# Designing a minibinder against 5-methylcytosine-specific restriction enzyme A

The target is 5-methylcytosine-specific restriction enzyme A from Pseudomonadota.

Target sequence: MDEPGRTEAREFYEGRPLSVQTTRYERDPNARGASLAQHGYSCAACGFNFGAVYGPVAEHYIQVHHLNPVSSHGAAVAINPITDMRPLCANCHAVAHFKNPPYTVEEIIYFIHKEQTS

Starting binder sequence: SELEMARVYGGKLVRRIMEDPASAHMTDAELERFFVRQGMSPKDARDFVPAAREIIRRMFPHLQ

Here is the predicted structure of the unmutated complex.
């Protein structure tokens, strides 16, 4: 919880419209847990798994990242942990925030693919 | 640009699969046609297919 990437992710989530976030949070208070139950603990962009590398001490550690900006969901769409959130490791999360608006998960997958196949 | 292709067309692919999960199983030819319909040149669409496969594999592992 006190990892730098976690703090940064929490700050970016605070850019979401308060009324949408509050309503969604109150109806689905464990959205992080639901997303991880569906998607697992491997990074959606690069496949990194803290447990596989560091062992049991890290097996349930990973950040979750929203796929769409909450402002585009403002008045119209509730957050769905299955479709709207993906796990990202600390490295991919940092890369996503190298620019504003952040790189998408698709862009990060593309960066990695391009380097591995060039 | 290649960045713009991944952002725009990768995003369109992901959205299509979220709306229609069967689309995760598109063949290479079907992926190429999908991207051409979205506005890619035929050459760019063919060149993007391997990256599109990786996007599908990474973001929809449960549909494999």
């Amino acid at each position: 919880m006190d990892e730098p990437g976690r703090t940064e992710a929490r700050e970016f989530y605070e850019g979401r419209p308060l009324s949408v976030q509050t309503t969604r949070y109150e109806r689905d208070p464990n959205a992080r847990g639901a997303s991880l139950a569906q998607h697992g603990y491997s990074c959606a962009a690069c496949g990194f798994n803290f447990g596989a590398v560091y062992g049991p001490v890290a097996e349930h550690y990973i950040q979750v990242h929203h796929l769409n900006p909450v402002s585009s969901h403002g008045a119209a769409v509730a957050i769905n942990p299955i479709t709207d959130m993906r796990p990202l490791c600390a490295n991919c999360h940092a890369v996503a925030h190298f620019k504003n608006p952040p790189y998408t998960v698709e862009e990060i997958i593309y960066f990695i693919h391009k380097e591995q196949t060039s | 640009s290649e960045l713009e292709m991944a952002r725009v067309y990768g995003g369109k692919l992901v959205r299509r699969i979220m709306e229609d999960p069967a689309s995760a199983h598109m063949t290479d030819a079907e992926l190429e046609r999908f991207f051409v319909r979205q506005g890619m040149s035929p050459k760019d669409a063919r060149d993007f297919v391997p990256a599109a496969r990786e996007i599908i594999r990474r973001m929809f592992p449960h549909l494999q």

Every structure and outcome here is predicted, and none rests on a binding measurement.

## 1. P50H

The binder's P50, in helix 4, only grazes the target's H113. What happens with a histidine in its place?

P50H is computed to be strongly unfavorable, leaving no reliable bound structure. So faint a contact does not explain this, but the proline may matter for the binder's own shape.

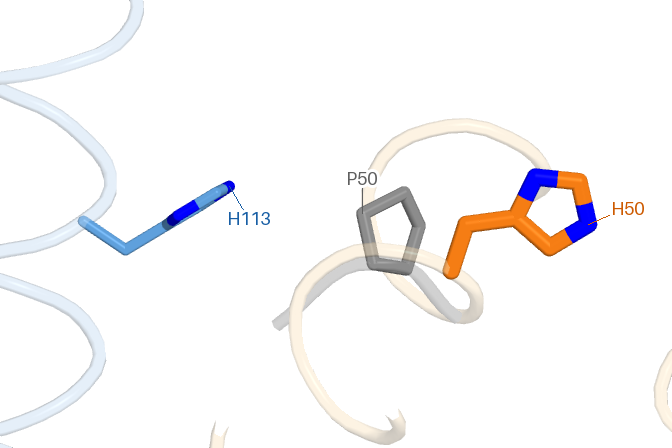
P50H beside the target's H113, with the old side chain gray, the new one orange and target residues blue. Here and below, any dashes link polar atoms that lie close in one sampled model; the discussion ignores those that don't recur across predictions.

## 2. L3P

L3, near the start of the binder's helix 1, rests against the target's F111. How does proline fare here?

Predicted binding is essentially unchanged, and the starting design remains the running best. P3 still meets F111. A helix's first turn often accepts proline, which probably explains the tolerance.

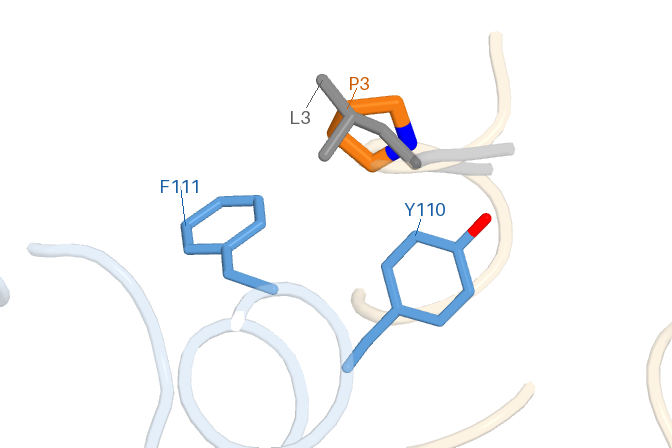
L3P with the target's Y110 and F111.

## 3. I55A

In the binder's helix 4, I55 lies against the target's E106 and I109. What does shortening it to alanine do?

The variant is a much poorer predicted binder, with no dependable placement on the target. A single methyl group probably cannot cover the nonpolar surface that isoleucine does.

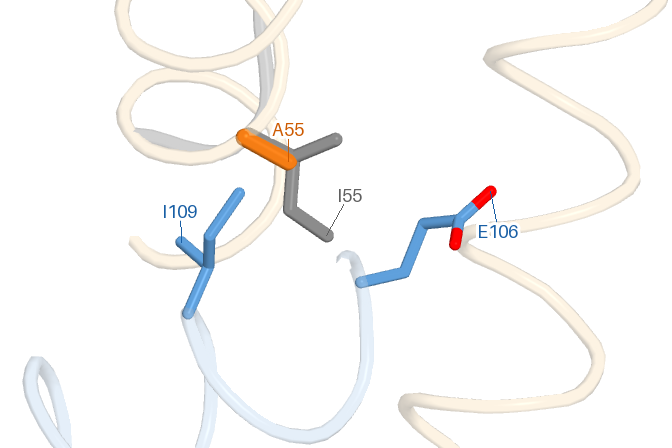
I55A overlaid on the earlier pose, with the target's E106 and I109.

## 4. A51N

One helical turn earlier, the binder's A51 touches the target's Y110 and H113. How does asparagine suit this spot?

By the model, binding becomes far less likely, and no clear complex emerges. A polar amide may be costly to bury against these rings, and asparagine also favors a helix less than alanine does.

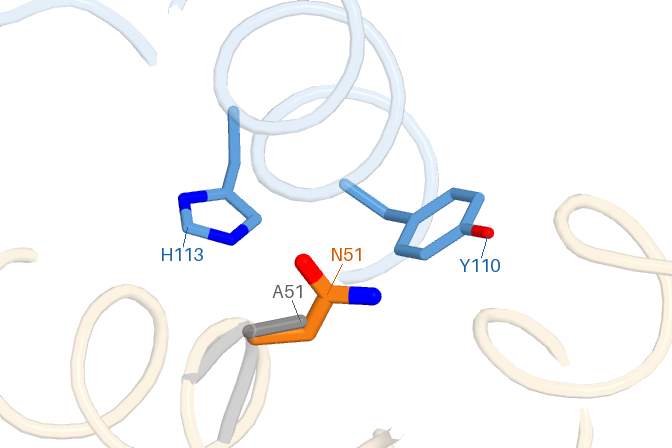
A51N overlaid on the earlier pose, with the target's Y110 and H113.

## 5. G10P and A51Y

The binder's G10, in helix 1, brushes the target's E106, while A51 meets its Y110 and H113. What follows from proline at 10 and tyrosine at 51?

Together they are computed to be highly unfavorable, and the binder's position becomes uncertain. A mid-helix proline could disrupt the fold, or tyrosine could be too bulky; this trial cannot separate the two.

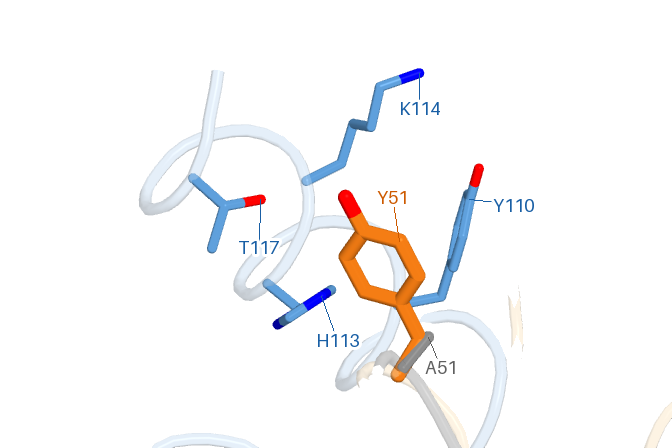
A51Y overlaid on the earlier pose, with the target's Y110, H113, K114 and T117.

## 6. F48L and I55G

In helix 4, the binder's F48 leans on the target's Y110, and I55 on its E106 and I109. What if they become leucine and glycine?

The result is a far poorer predicted binder that lacks a trustworthy pose. Given I55A, losing the side chain at 55 could be enough, so F48L cannot be judged separately.

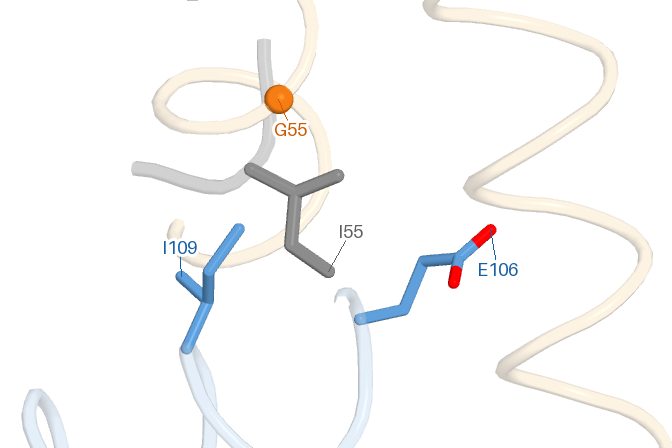
I55G overlaid on the earlier pose, with the target's E106 and I109.

## 7. I55T

Threonine branches like isoleucine but is shorter and carries a hydroxyl. Can it stand in for the binder's I55 against the target's E106 and I109?

The model finds I55T much less likely to bind and settles on no convincing arrangement. Taken with alanine and glycine, this suggests that the position needs nonpolar bulk.

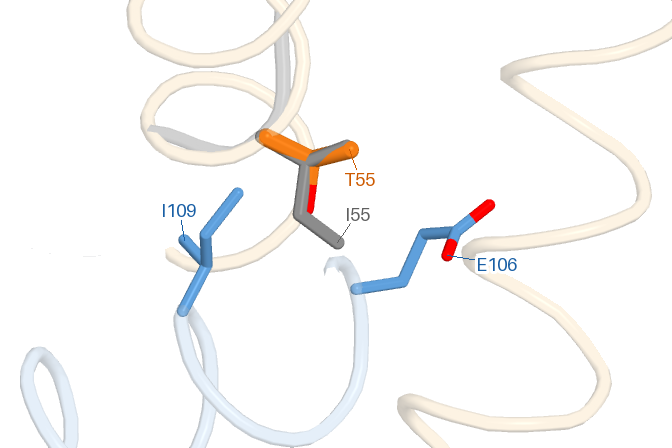
I55T overlaid on the earlier pose, with the target's E106 and I109.

## 8. E2F and P50E

The binder's E2 lies against the target's Y110, hydrogen-bonds to it and forms a salt bridge with K114. P50 skims the target's H113. How do phenylalanine at 2 and glutamate at 50 fare?

This pair is computed to be very unfavorable, yielding no credible complex. Phenylalanine can make neither of E2's polar interactions, but the loss of P50 could also be responsible.

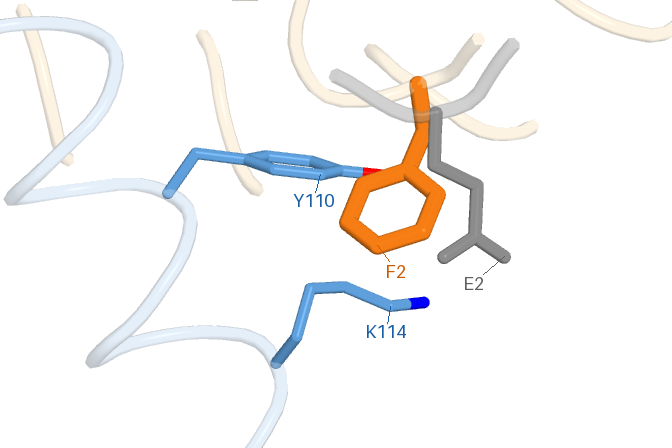
E2F with the target's Y110 and K114.

## 9. M18W

M18, in the binder's helix 1, contacts the target's T83. What does a tryptophan do there?

M18W is a poorer predicted binder. W18 still touches T83, but the backbone hydrogen bond between the binder's M59 and the target's R86 disappears. The large ring may nudge the binder out of position.

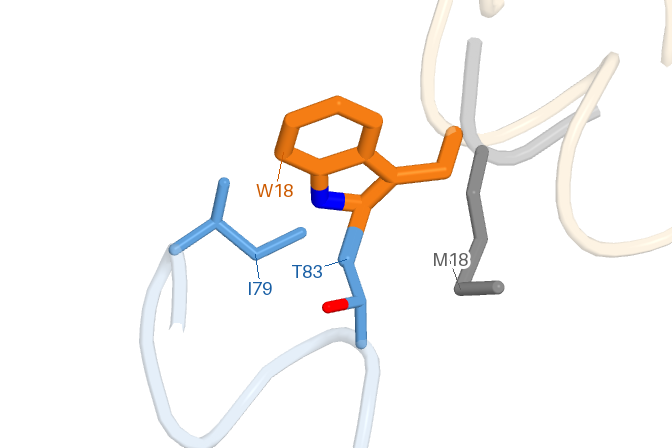
M18W with the target's I79 and T83.

## 10. P50A

Alanine is small and favors helices. How does it serve in place of the binder's P50, at the fringe of the target's H113?

Binding is far less likely by the model, which cannot place the variant with any certainty. Since both small and large replacements fare badly, proline's hold on the backbone seems the likelier explanation than side-chain size.

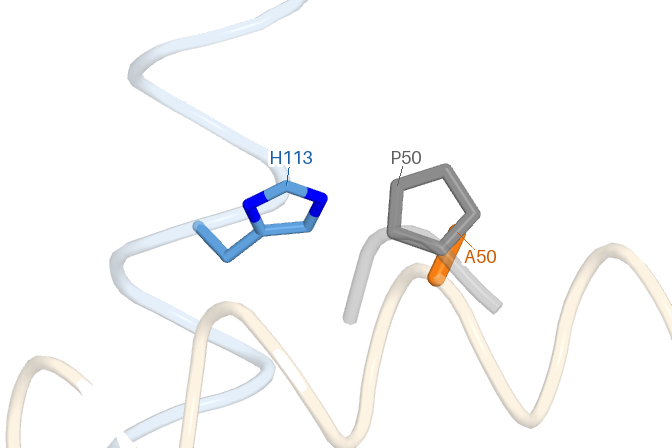
P50A overlaid on the earlier pose, with the target's H113.

## 11. A6K

The binder's A6, in helix 1, sits against the target's E107 and Y110. What comes of putting lysine near that glutamate?

A6K is computed to be sharply unfavorable, with no well-defined bound state. The helices probably approach too closely here for a long side chain, whatever the attraction between charges.

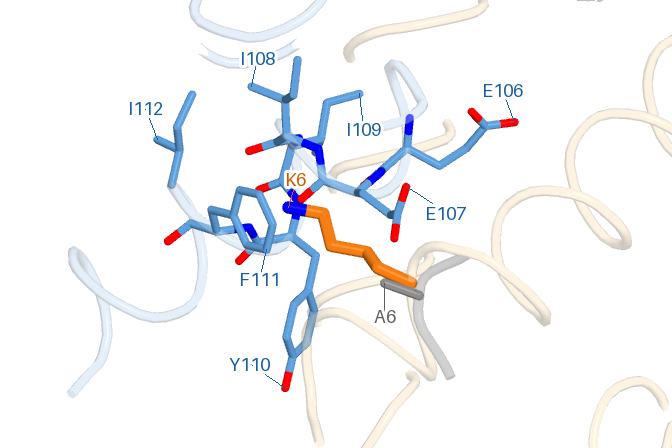
A6K overlaid on the earlier pose, with the target's residues E106 through I112.

## 12. L3E and M59I

The binder's L3 touches the target's F111. M59, in helix 4, nestles among the target's L67, R86, V105, E106 and I109, and its backbone hydrogen-bonds to R86. What do glutamate at 3 and isoleucine at 59 bring?

They make a much poorer predicted binder whose placement is unresolved. Branched isoleucine may not reach where flexible methionine does, or a charge may sit badly beside F111. Neither substitution is tested alone.

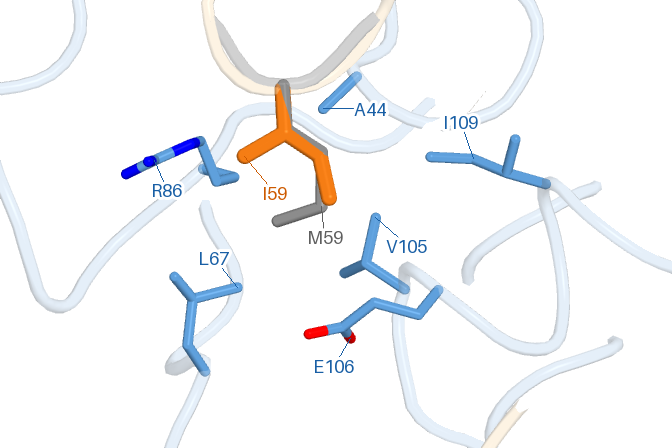
M59I overlaid on the earlier pose, with the target's A44, L67, R86, V105, E106 and I109.

## 13. R58Y

R58, in the binder's helix 4, contacts the target's C46 and I109 and hydrogen-bonds to the C46 backbone. How does tyrosine compare?

By the model, it is about as likely to bind, so the starting design is still the running best. Y58 spreads over the target's A45, C46, G47 and I109, while the hydrogen bond goes and the binder's E54 leaves I109. Added packing may offset those losses.

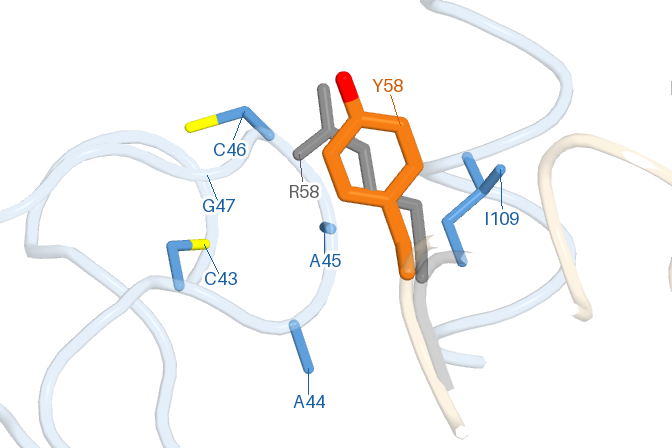
R58Y with the target's C43 through G47 and I109.

## 14. P50K and A51S

The binder's P50 lightly meets the target's H113, and A51 touches both H113 and Y110. What is the effect of lysine and serine at these neighboring positions?

The combination is computed to be heavily unfavorable, and no reliable pose is found. It both removes the proline and makes position 51 polar. Earlier trials suggest that either could suffice.

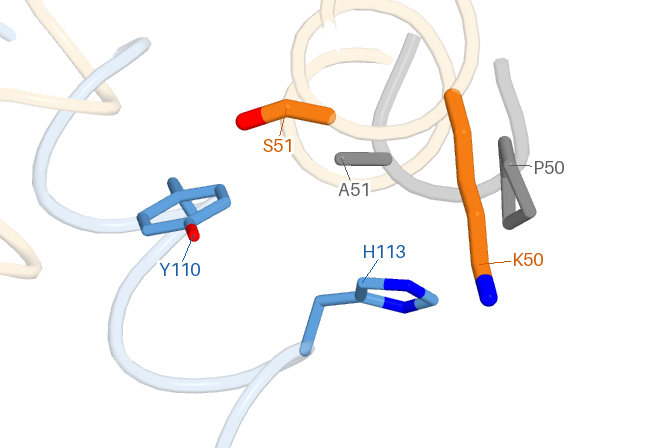
P50K and A51S overlaid on the earlier pose, with the target's Y110 and H113.

## 15. A51L

The binder's A51 offers a methyl group to the target's Y110 and H113. What changes with leucine?

A51L is a far better predicted binder and becomes the running best. L51 keeps both contacts and also reaches the target's I109. Leucine probably fills this nonpolar patch more fully than alanine, without asparagine's polarity or tyrosine's bulk.

Other contacts shift too. The binder's L3 gains Y110, and its R58 now hydrogen-bonds to the backbone of the target's A45. Its A6, F48 and E54 part from E107, Y110 and I109, respectively.

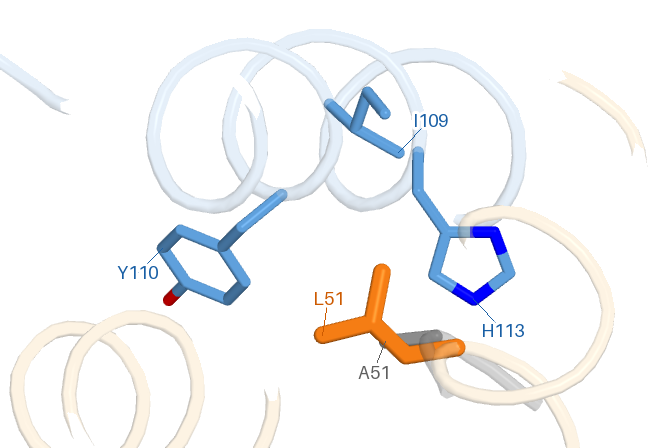
A51L with the target's I109, Y110 and H113.

## 16. L3H and L51P

In the running best, L3 touches the target's E107, Y110 and F111, and L51 touches its I109, Y110 and H113. How do histidine at 3 and proline at 51 perform?

The pair is less likely to bind, by the model, and is not kept. H3 hydrogen-bonds to E107 and retains F111, but P51 no longer reaches I109. The binder's A6, F48 and E54 regain their earlier contacts, and R58 loses its bond to A45. This looks like a reversal of leucine's effect at 51, though L3H may contribute.

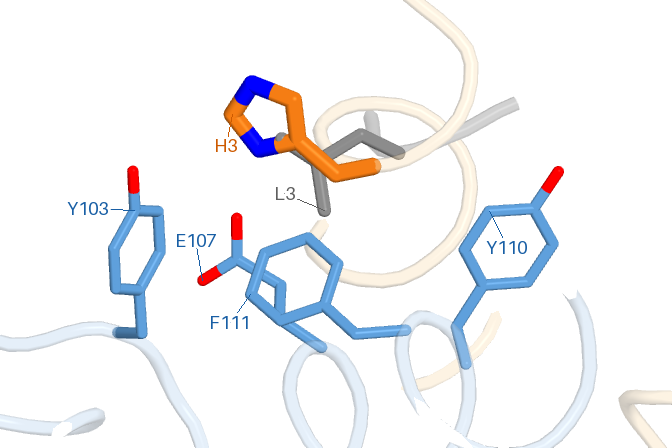
L3H with the target's Y103, E107, Y110 and F111.

## 17. M18D and R58L

The binder's M18 rests on the target's T83, while R58 contacts the target's I109 and hydrogen-bonds to its A45 backbone. What happens with aspartate at 18 and leucine at 58?

The pair is computed to be favorable, and both substitutions join A51L in the running best. D18 keeps T83, L58 keeps I109 without the hydrogen bond, and the binder's P61 gains the target's H39. As with R58Y, nonpolar packing appears able to replace arginine's bond, but the gain cannot be credited to either substitution alone.

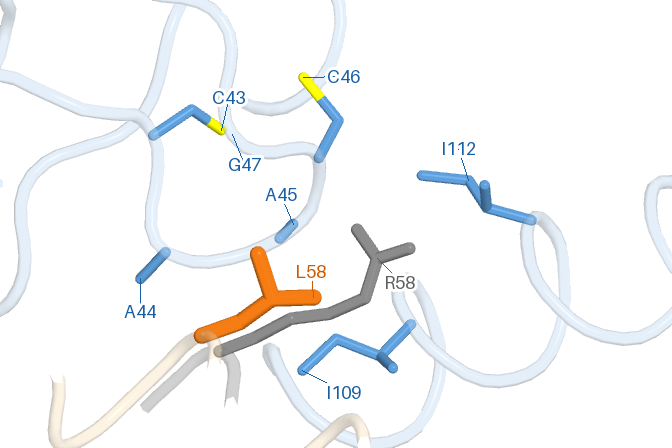
R58L with the target's C43 through G47, I109 and I112.

## 18. R7N

R7, in the binder's helix 1, lies along the target's E107 and forms a salt bridge with it. What does asparagine do in that role?

R7N is a much poorer predicted binder, without a dependable bound structure, and is set aside. Short, neutral asparagine cannot supply the salt bridge, which likely helps hold helix 1 in place.

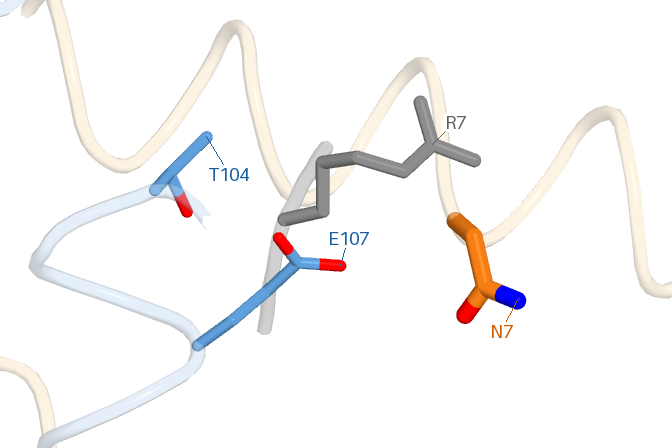
R7N overlaid on the earlier pose, with the target's T104 and E107.

## 19. H62V

In the binder's tail, H62 touches the target's Q38 and hydrogen-bonds to it. How does valine fare?

The computed effect is about neutral, so the running best keeps H62. V62 only brushes Q38, the binder's P61 loses the target's H39, and its L58 picks up C46. These tail contacts appear to contribute little.

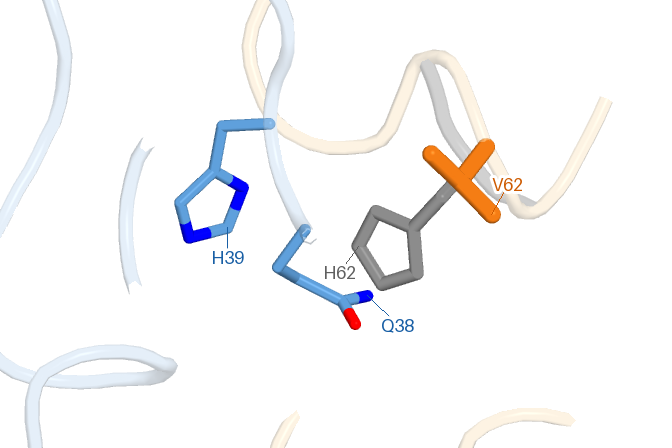
H62V with the target's Q38 and H39.

## What the predictions favor

The best design overall carries M18D, A51L and R58L. It is a far better predicted binder than the starting design, with a confidently modelled interface.

Final binder sequence: SELEMARVYGGKLVRRIDEDPASAHMTDAELERFFVRQGMSPKDARDFVPLAREIIRLMFPHLQ

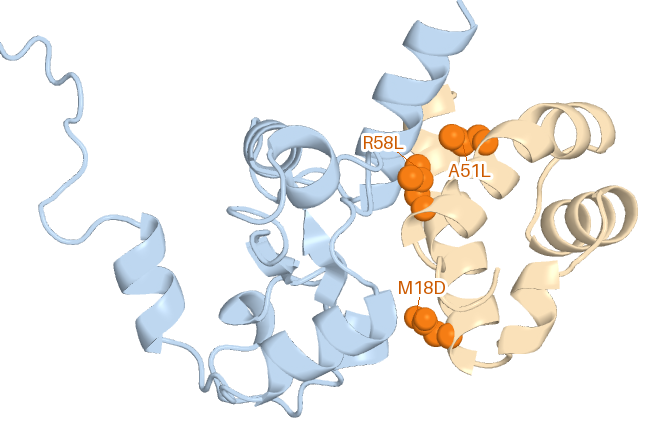
The final complex, with the target pale blue, the binder pale orange and side chains that differ from the start as orange spheres.

The predictions favor covering the target's helix from V105 to K114 with binder helices 1 and 4. Nonpolar side chains carry the center: leucine at binder position 51 against I109, Y110 and H113, and isoleucine at 55 against E106 and I109. M59 extends this patch toward V105 and R86, although it is never varied alone.

On helix 1, they favor a small residue at 6 and arginine at 7, paired with the target's E107. Glutamate at 2 complements the target's K114, with less direct evidence. The binder's P50 is worth keeping despite its slight contact.

There is more freedom at binder position 3, which accepts proline, at 58, which accepts tyrosine or leucine, and at 62, which accepts valine. Aspartate at 18 is supported only together with L58. The substitutions to avoid, by these predictions, are those that shrink 55, make 51 or 55 polar, crowd 6 or 18, replace P50 or remove R7's salt bridge.